Scientist: The target is cytochrome c6 from Euglena gracilis: GGADVFADNCSTCHVNGGNVISAGKVLSKTAIEEYLDGGYTKEAIEYQVRNGKGPMPAWEGVLSEDEIVAVTDYVYTQAGGAWANVS

The starting antibody Fv, numbered sequentially along each chain, is: VH: QVQLVESGPALVKPTQTLTLTCSFSGFSLDDVGTALSWIRQPPGKALEWLALILFNDFPLYSSSLKTRLTISKDTSKSQVVLTMTNMDPVDTATYYCARSNIIKPLEEGAFQLWGRGTLVTVSS VL: QPVLTQPPSASGTPGQRVTISCSGSSSNSLEGYVSWYQQVPGTAPKLLIYGNDNRPSGVPDRFSGSKSATSASLAISGLQSEDEADYYCAAPDDEFLIVEVFGGGTKLTVL

In silico complex, binder last:
């Protein structure tokens, strides 16, 4: 599922919903709303997962369609919940 | 053996373009979180970070020098190349390449591996 | 981007404890982990301290680091003549954590 996709591919840079490369561009709802084009939506998160941005690589063609959808849903849920207070 | 070796030394004239190559061995620059930087030090002065290239080929540049710098990576040759345009005598310095990896805990970009440095002299 | 201020020089006699400070110019200038480098004249810098207070393998335990919200310190106990060198603190850029910003350096003289 999405948690496994995140653990295998994303958590290296986004450990505990953070960001080890770009200060403040963490995976909390508040941060995503501020920095992500399109704000805190599944559509905006999916777009960034597919296409990358800056130091974040693009995952289209690397992850399957089901994996991209699953990890997008996972990030959306975690950002509003467990990662809501990540800074 | 993990190594970084800068090309040079170099003597360039004002306005010319400097090209420096960092040859690396014993590790991969494609590992997530790995970056290779160029750092310079004018004689008797402080260290100044110039540029880096990330594992995914994304470059970052010093804001004051951004318009003059280009960094690229050639994985097939195990090389990173820095180009700096419009050289001036104030750019005379020792230039270092250095590696960092921020996925290792607590390092946050710290440079554990450095080349020996190469002197670049800019004079007419 | 933070500005890291170090005293331009420091001195001590063999056996003494010397500290070198590194302070930020604003409240957010030392967010993230501070590193320290030793540079013997004519050589490349060498990492002494990472993550505020960790020593890489091969660095003697007489070198230690500490950090508060706005400042950091490198301490050298049991000062030796070979410790005569330049010392630089570094901290992450406020936009990109992988980018290091260096202090101005401190020239340590062993008397």
């Amino acid at each position: 599922g999405g948690a496994d996709v995140f653990a295998d591919n994303c958590s290296t840079c986004h450990v505990n919903g953070g960001n080890v490369i770009s200060a403040g561009k963490v995976l909390s709802k508040t941060a995503i709303e501020e920095y992500l084009d399109g704000g805190y939506t599944k559509e905006a998160i999916e777009y960034q997962v597919r296409n990358g941005k800056g130091p974040m690589p693009a995952w289209e063609g690397v992850l399957s369609e089901d994996e991209i959808v699953a990890v997008t849903d996972y990030v959306y849920t975690q950002a509003g919940g467990a990662w809501a207070n990540v800074s | 053996q993990v190594q970084l070796v800068e090309s040079g030394p170099a003597l360039v004239k004002p306005t010319q373009t400097l090209t420096l190559t960092c040859s690396f061995s014993g590790f991969s620059l494609d590992d997530v979180g790995t970056a290779l930087s160029w750092i310079r030090q004018p004689p008797g002065k402080a260290l100044e970070w110039l540029a880096l290239i990330l594992f995914n080929d994304f470059p970052l540049y010093s804001s004051s020098l951004k318009t003059r710098l280009t960094i690229s990576k050639d994985t097939s040759k195990s090389q990173v190349v820095l180009t700096m345009t419009n050289m001036d005598p104030v750019d005379t310095a020792t230039y270092y390449c250095a590696r960092s990896n921020i996925i290792k805990p607590l390092e946050e970009g710290a440079f554990q591996l450095w080349g020996r440095g190469t002197l670049v002299t800019v004079s007419s | 981007q933070p500005v890291l201020t170090q005293p331009p020089s420091a001195s001590g006699t063999p056996g003494q404890r010397v500290t070198i400070s590194c302070s930020g110019s604003s409240s957010n200038s030392l967010e993230g982990y501070v590193s320290w480098y030793q540079q013997v004249p004519g050589t490349a810098p060498k990492l002494l301290i990472y993550g505020n207070d960790n020593r890489p393998s091969g660095v003697p335990d007489r070198f230690s680091g500490s950090k508060s919200a706005t400042s950091a310190s490198l301490a050298i106990s049991g000062l030796q003549s070979e410790d005569e060198a330049d010392y630089y603190c570094a901290a992450p850029d406020d936009e990109f954590l992988i980018v290091e910003v260096f202090g101005g350096g401190t020239k340590l003289t062993v008397l």

Every judgment of binding here rests on computed structures and scores, with nothing measured by experiment.

What does light D94Y in CDR-L3 do?

Colleague: It is far inferior to the starting design by the score. Light Asp94 only grazes target Ala23, and with tyrosine there the complex has no reliable predicted arrangement. So faint a contact doesn't explain the loss, though aspartate may help shape the loop.

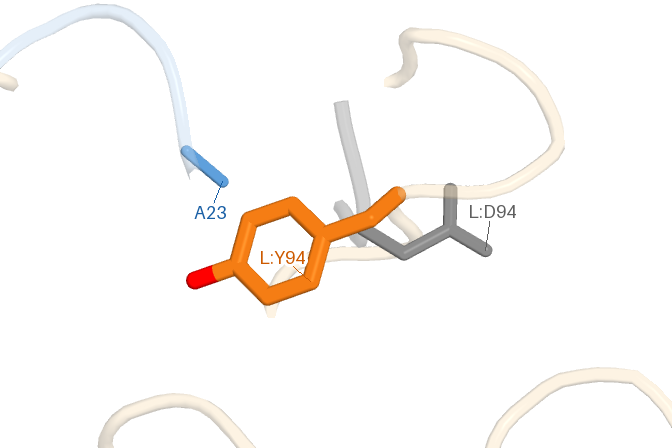
Light D94Y near target Ala23, overlaid on the earlier design's pose, with the old side chain gray, the new one orange and target residues blue. Each close-up shows one of several predicted models, with close polar atoms joined by dashes; the description keeps to bonds found in a majority of the models.

Scientist: What about heavy I102L, L106D, E107R and G109N together in CDR-H3?

Colleague: That variant is superior by the score and becomes the baseline. Heavy Leu102 lies against target Thr12 and Val20, where isoleucine met Val20 and Ile21. Heavy Arg107 reaches target Thr12, Val15 and Val20, whereas glutamate had no lasting contact. Heavy Asp106 just brushes the target, and Asn109 makes no stable contact.

Elsewhere, heavy Phe55 picks up target Pro57 and light Ile98 picks up target Ile21, while heavy Ile103 loses target Thr12. Broader nonpolar packing may help, but no single mutation can be credited.

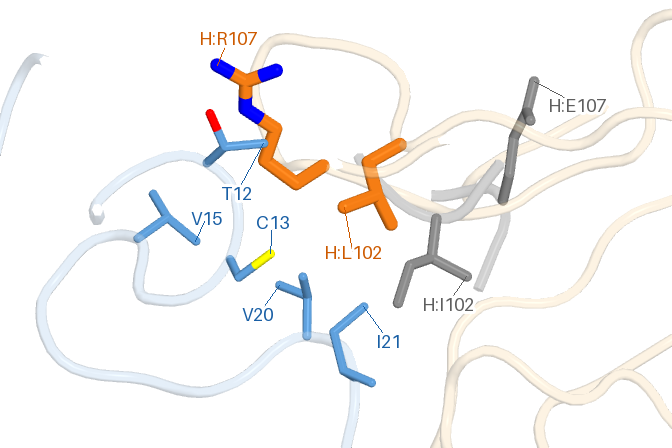
Heavy I102L and E107R with target Thr12, Cys13, Val15, Val20 and Ile21.

Scientist: How does light I98P in CDR-L3 compare?

Colleague: By the score, it is far inferior to the baseline. Light Ile98 rests against target Ile21, and the proline variant cannot be placed with confidence. Proline shortens that hydrophobic reach and constrains the backbone, and either could matter.

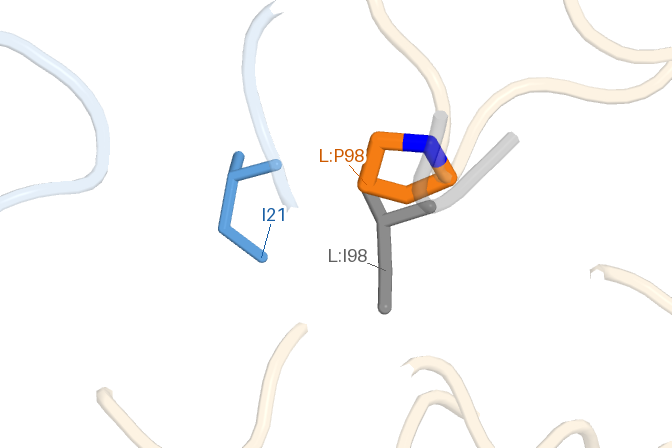
Light I98P beside target Ile21.

Scientist: And heavy L102P with light L97T?

Colleague: The pair is far inferior by the score, with no dependable binding mode. Heavy Leu102 covers target Thr12 and Val20. Light Leu97 spans target Val20 through Ala23 and forms a backbone hydrogen bond with Ile21. Replacing both leucines plausibly strips the cover from target Val20, but their effects can't be separated.

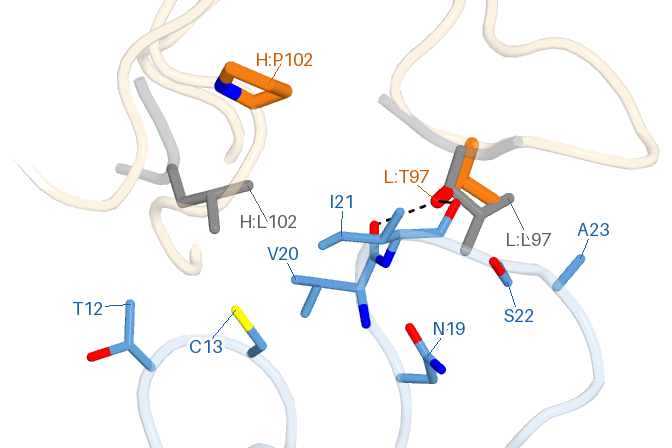
Light L97T and heavy L102P with target Thr12, Cys13 and Asn19 through Ala23.

Scientist: What happens with heavy V32I in CDR-H1 and light F96Y in CDR-L3?

Colleague: The score rates this variant superior, so both mutations join the baseline. Heavy Ile32 keeps valine's contact with target Thr12 and, being one carbon larger, also reaches Trp59. Light Tyr96 skims target Ile21, Ser22 and Pro55, as phenylalanine does. The tryptophan contact is a plausible reason, though neither mutation is assessed alone.

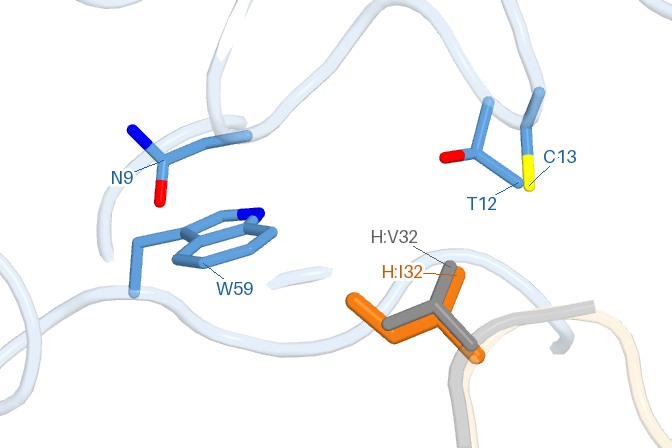
Heavy V32I with target Asn9, Thr12, Cys13 and Trp59.

Scientist: What comes of heavy F58V in CDR-H2?

Colleague: It comes out far inferior by the score. Heavy Phe58 sits against target Gly54 and Pro55, and valine touches the same pair, so the contacts alone don't explain it. A flat ring probably covers a glycine-proline stretch better than a small branched side chain.

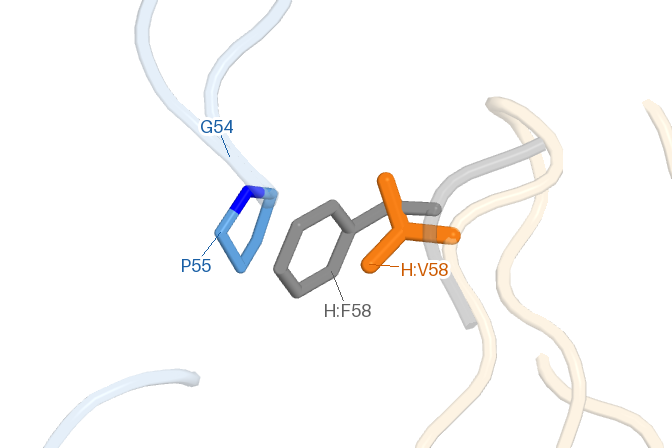
Heavy F58V against target Gly54 and Pro55.

Scientist: Suppose heavy L54H and R107K are combined with light D94Y and I98Y?

Colleague: That combination is far inferior by the score and gives no trustworthy pose. In the baseline, heavy Leu54 meets target Pro55, heavy Arg107 meets target Thr12 and Val20, and light Ile98 both touches and hydrogen-bonds to target Ile21. Light D94Y, near target Ala23, is damaging alone in the starting design, so this says little about the other mutations.

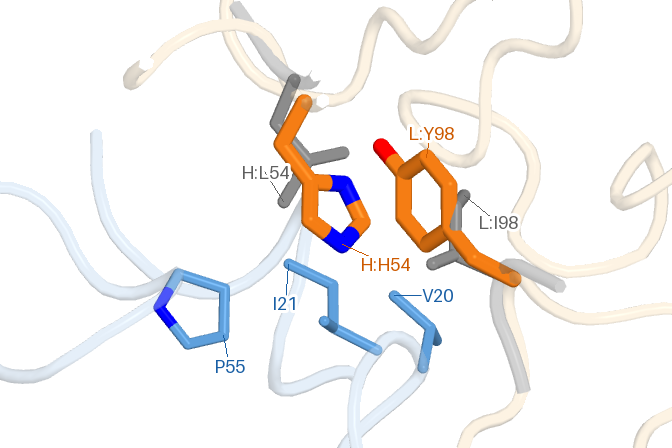
Light I98Y and heavy L54H with target Val20, Ile21 and Pro55.

Scientist: What about light Y96W?

Colleague: Tryptophan is superior by the score, and this variant becomes the baseline. Light Tyr96 only skims the target, whereas Trp96 settles against target Ser22 and Pro55. Its larger ring system seems to bridge the two target loops carrying those residues.

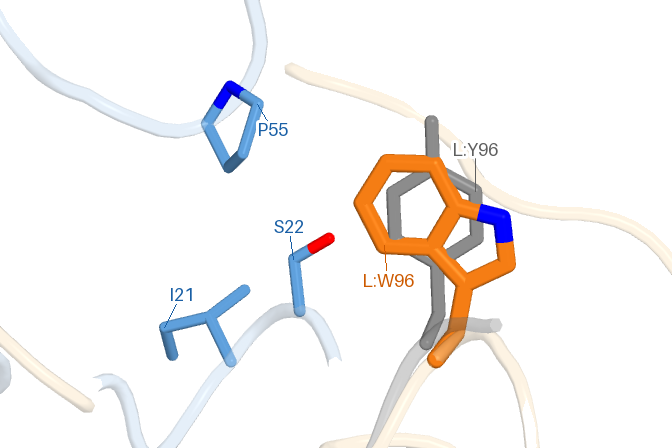
Light Y96W with target Ile21, Ser22 and Pro55.

Scientist: And next door, light L97W?

Colleague: Here tryptophan is inferior by the score. Light Leu97 contacts target Val20, Ser22 and Ala23. Tryptophan keeps the backbone hydrogen bond to target Ile21 but loses Ser22, suggesting that a rigid ring follows this loop less closely.

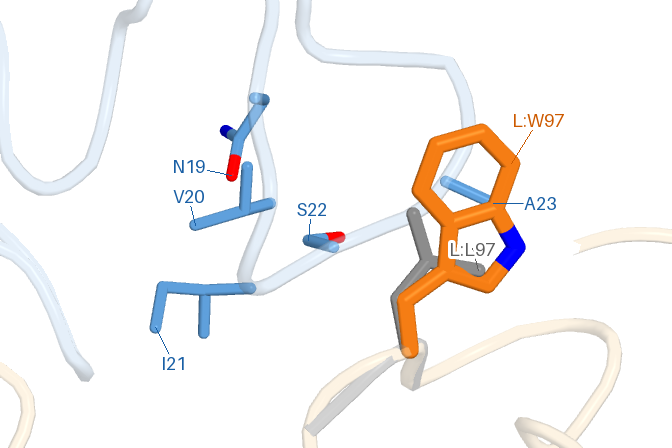
Light L97W along target Asn19 through Ala23.

Scientist: How do heavy F55Y in CDR-H2 and P105L in CDR-H3 fare?

Colleague: Together they are inferior by the score. Heavy Tyr55 keeps phenylalanine's contact with target Pro57 and adds a hydrogen bond to the backbone of target Pro55. Heavy Leu105 loses proline's faint touch on target Val15. Either mutation could be responsible.

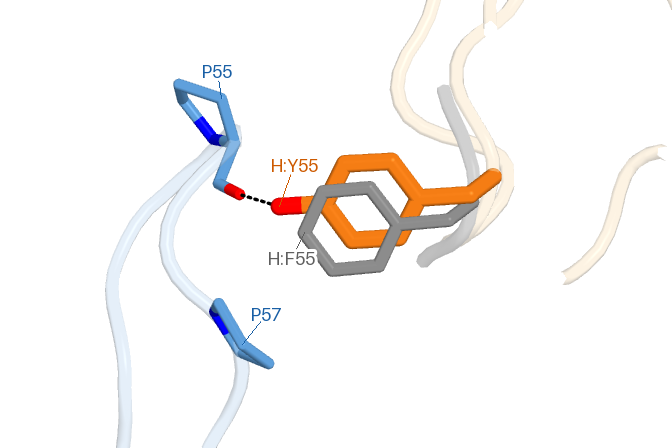
Heavy F55Y with target Pro55 and Pro57.

Scientist: What does light L97M give?

Colleague: An inferior variant, by the score. Methionine retains the backbone bond to target Ile21 and the contact with Ala23, but gives up Val20 and Ser22. Being hydrophobic is apparently not enough, and leucine's shape may matter.

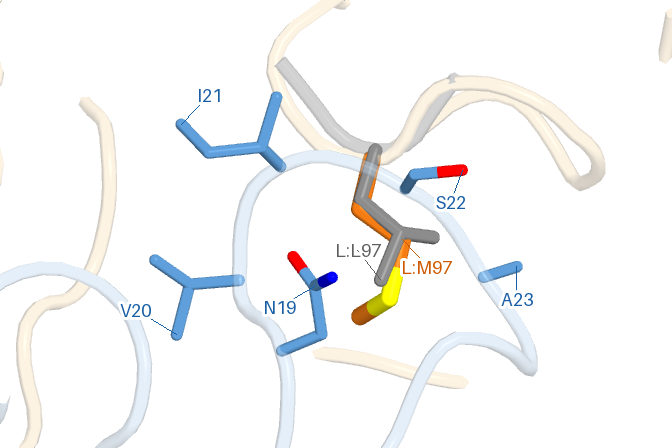
Light L97M along target Asn19 through Ala23.

Scientist: And heavy L54Y with light L97I?

Colleague: The score puts them far inferior to the baseline. Heavy Tyr54 keeps target Pro55 and adds Ile21. Light Ile97 keeps all of leucine's contacts and also lies against target Ile21, while heavy Arg107 gains target Val20. These added contacts don't account for the drop. Crowding is possible, but neither mutation is isolated.

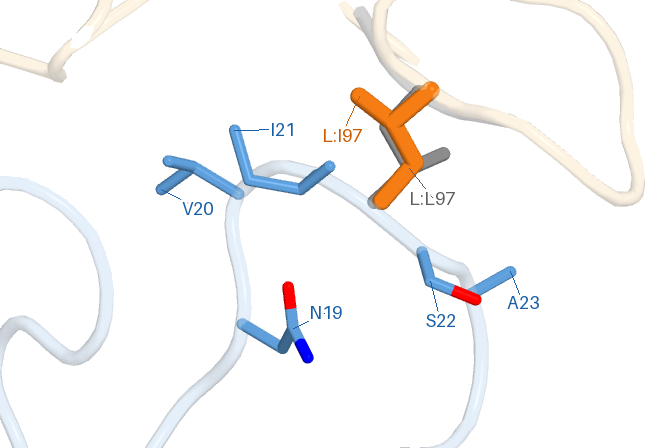
Light L97I along target Asn19 through Ala23.

Scientist: What does heavy F55Y do alone?

Colleague: It is inferior by the score. Tyrosine again keeps target Pro57 and hydrogen-bonds to the Pro55 backbone, and heavy Arg107 gains target Val20. The new bond may not repay the cost of taking a hydroxyl out of water. This mutation could also explain the decline when paired with heavy P105L.

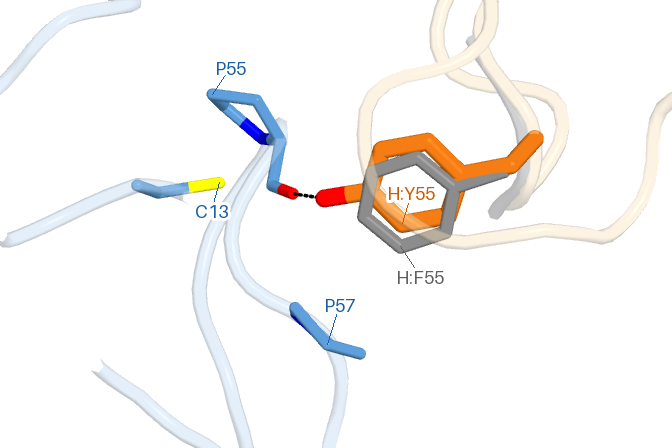
Heavy F55Y with target Cys13, Pro55 and Pro57.

Scientist: How about heavy R107Y?

Colleague: By the score, tyrosine is inferior. Heavy Arg107 lies against target Thr12 and Val15, while tyrosine holds no persistent contact. Heavy Leu102 gains target Ile21, but light Ile98 loses its backbone bond to that residue. Arginine's flexible reach may be what suits this site, since those target partners are uncharged.

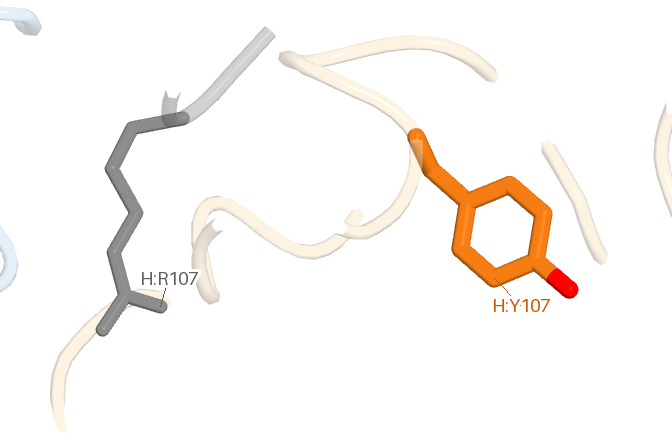
Heavy R107Y, with the old binder overlaid on the new pose and no target residue near enough to draw.

Scientist: What about heavy F58L with light L97W?

Colleague: This pairing is far inferior by the score. Heavy Leu58 keeps target Pro55 but loses Gly54. Light Trp97 keeps target Ala23 and the Ile21 backbone bond but loses Val20 and Ser22. Light L97W alone costs less, so losing the ring at heavy position 58 probably adds harm, consistent with heavy F58V.

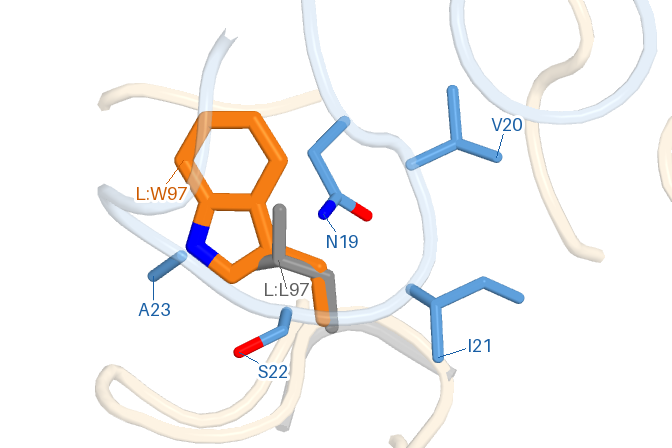
Light L97W along target Asn19 through Ala23.

Scientist: And light I98Y by itself?

Colleague: It is far inferior by the score. Light Ile98 lies against target Ile21 and shares a backbone hydrogen bond with it, whereas the tyrosine variant has no convincing pose. With proline also faring badly, the site appears to need something close to isoleucine's size and shape.

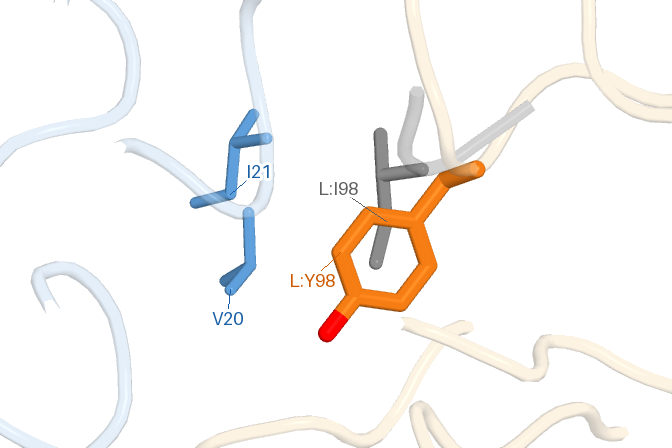
Light I98Y beside target Val20 and Ile21.

Scientist: Which design is best overall?

Colleague: The baseline reached with light Y96W, which is far superior to the start by the score and has a confidently predicted interface. It carries heavy V32I, I102L, L106D, E107R and G109N, plus light F96W.

Its sequence is: VH: QVQLVESGPALVKPTQTLTLTCSFSGFSLDDIGTALSWIRQPPGKALEWLALILFNDFPLYSSSLKTRLTISKDTSKSQVVLTMTNMDPVDTATYYCARSNLIKPDRENAFQLWGRGTLVTVSS VL: QPVLTQPPSASGTPGQRVTISCSGSSSNSLEGYVSWYQQVPGTAPKLLIYGNDNRPSGVPDRFSGSKSATSASLAISGLQSEDEADYYCAAPDDEWLIVEVFGGGTKLTVL

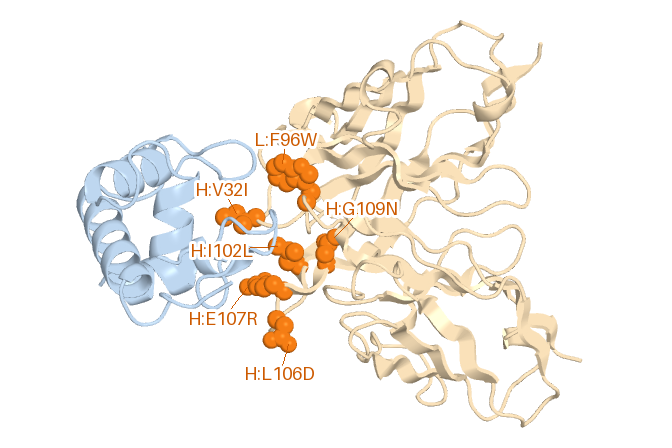
The whole final complex, with the target pale blue, the binder pale orange and side chains that differ from the start as orange spheres.

Scientist: So what does this target want from a binder?

Colleague: The predictions favor closely fitted nonpolar side chains, supported by backbone hydrogen bonds. Along target Val20 through Ala23, they favor light Leu97 and Ile98, both bonded to the target Ile21 backbone, with light Glu95 bonded to that of target Ala23. The large ring of light Trp96 links target Ser22 to Pro55.

Around target Gly54, Pro55 and Pro57, they favor phenylalanine at heavy positions 55 and 58, alongside heavy Leu54 and the backbone-binding Asn56. Around target Thr12, the preferred set is aliphatic heavy Ile32 and Leu102 with long, flexible Arg107, which extend to target Trp59, Val20 and Val15 respectively.

The predictions argue against tyrosine at light 94 or 98 and heavy 55 or 107, proline at light 98, tryptophan or methionine at light 97, and a smaller aliphatic residue at heavy 58. Extra bulk seems to help where it closes a gap, but an added contact or hydrogen bond does not guarantee better predicted binding.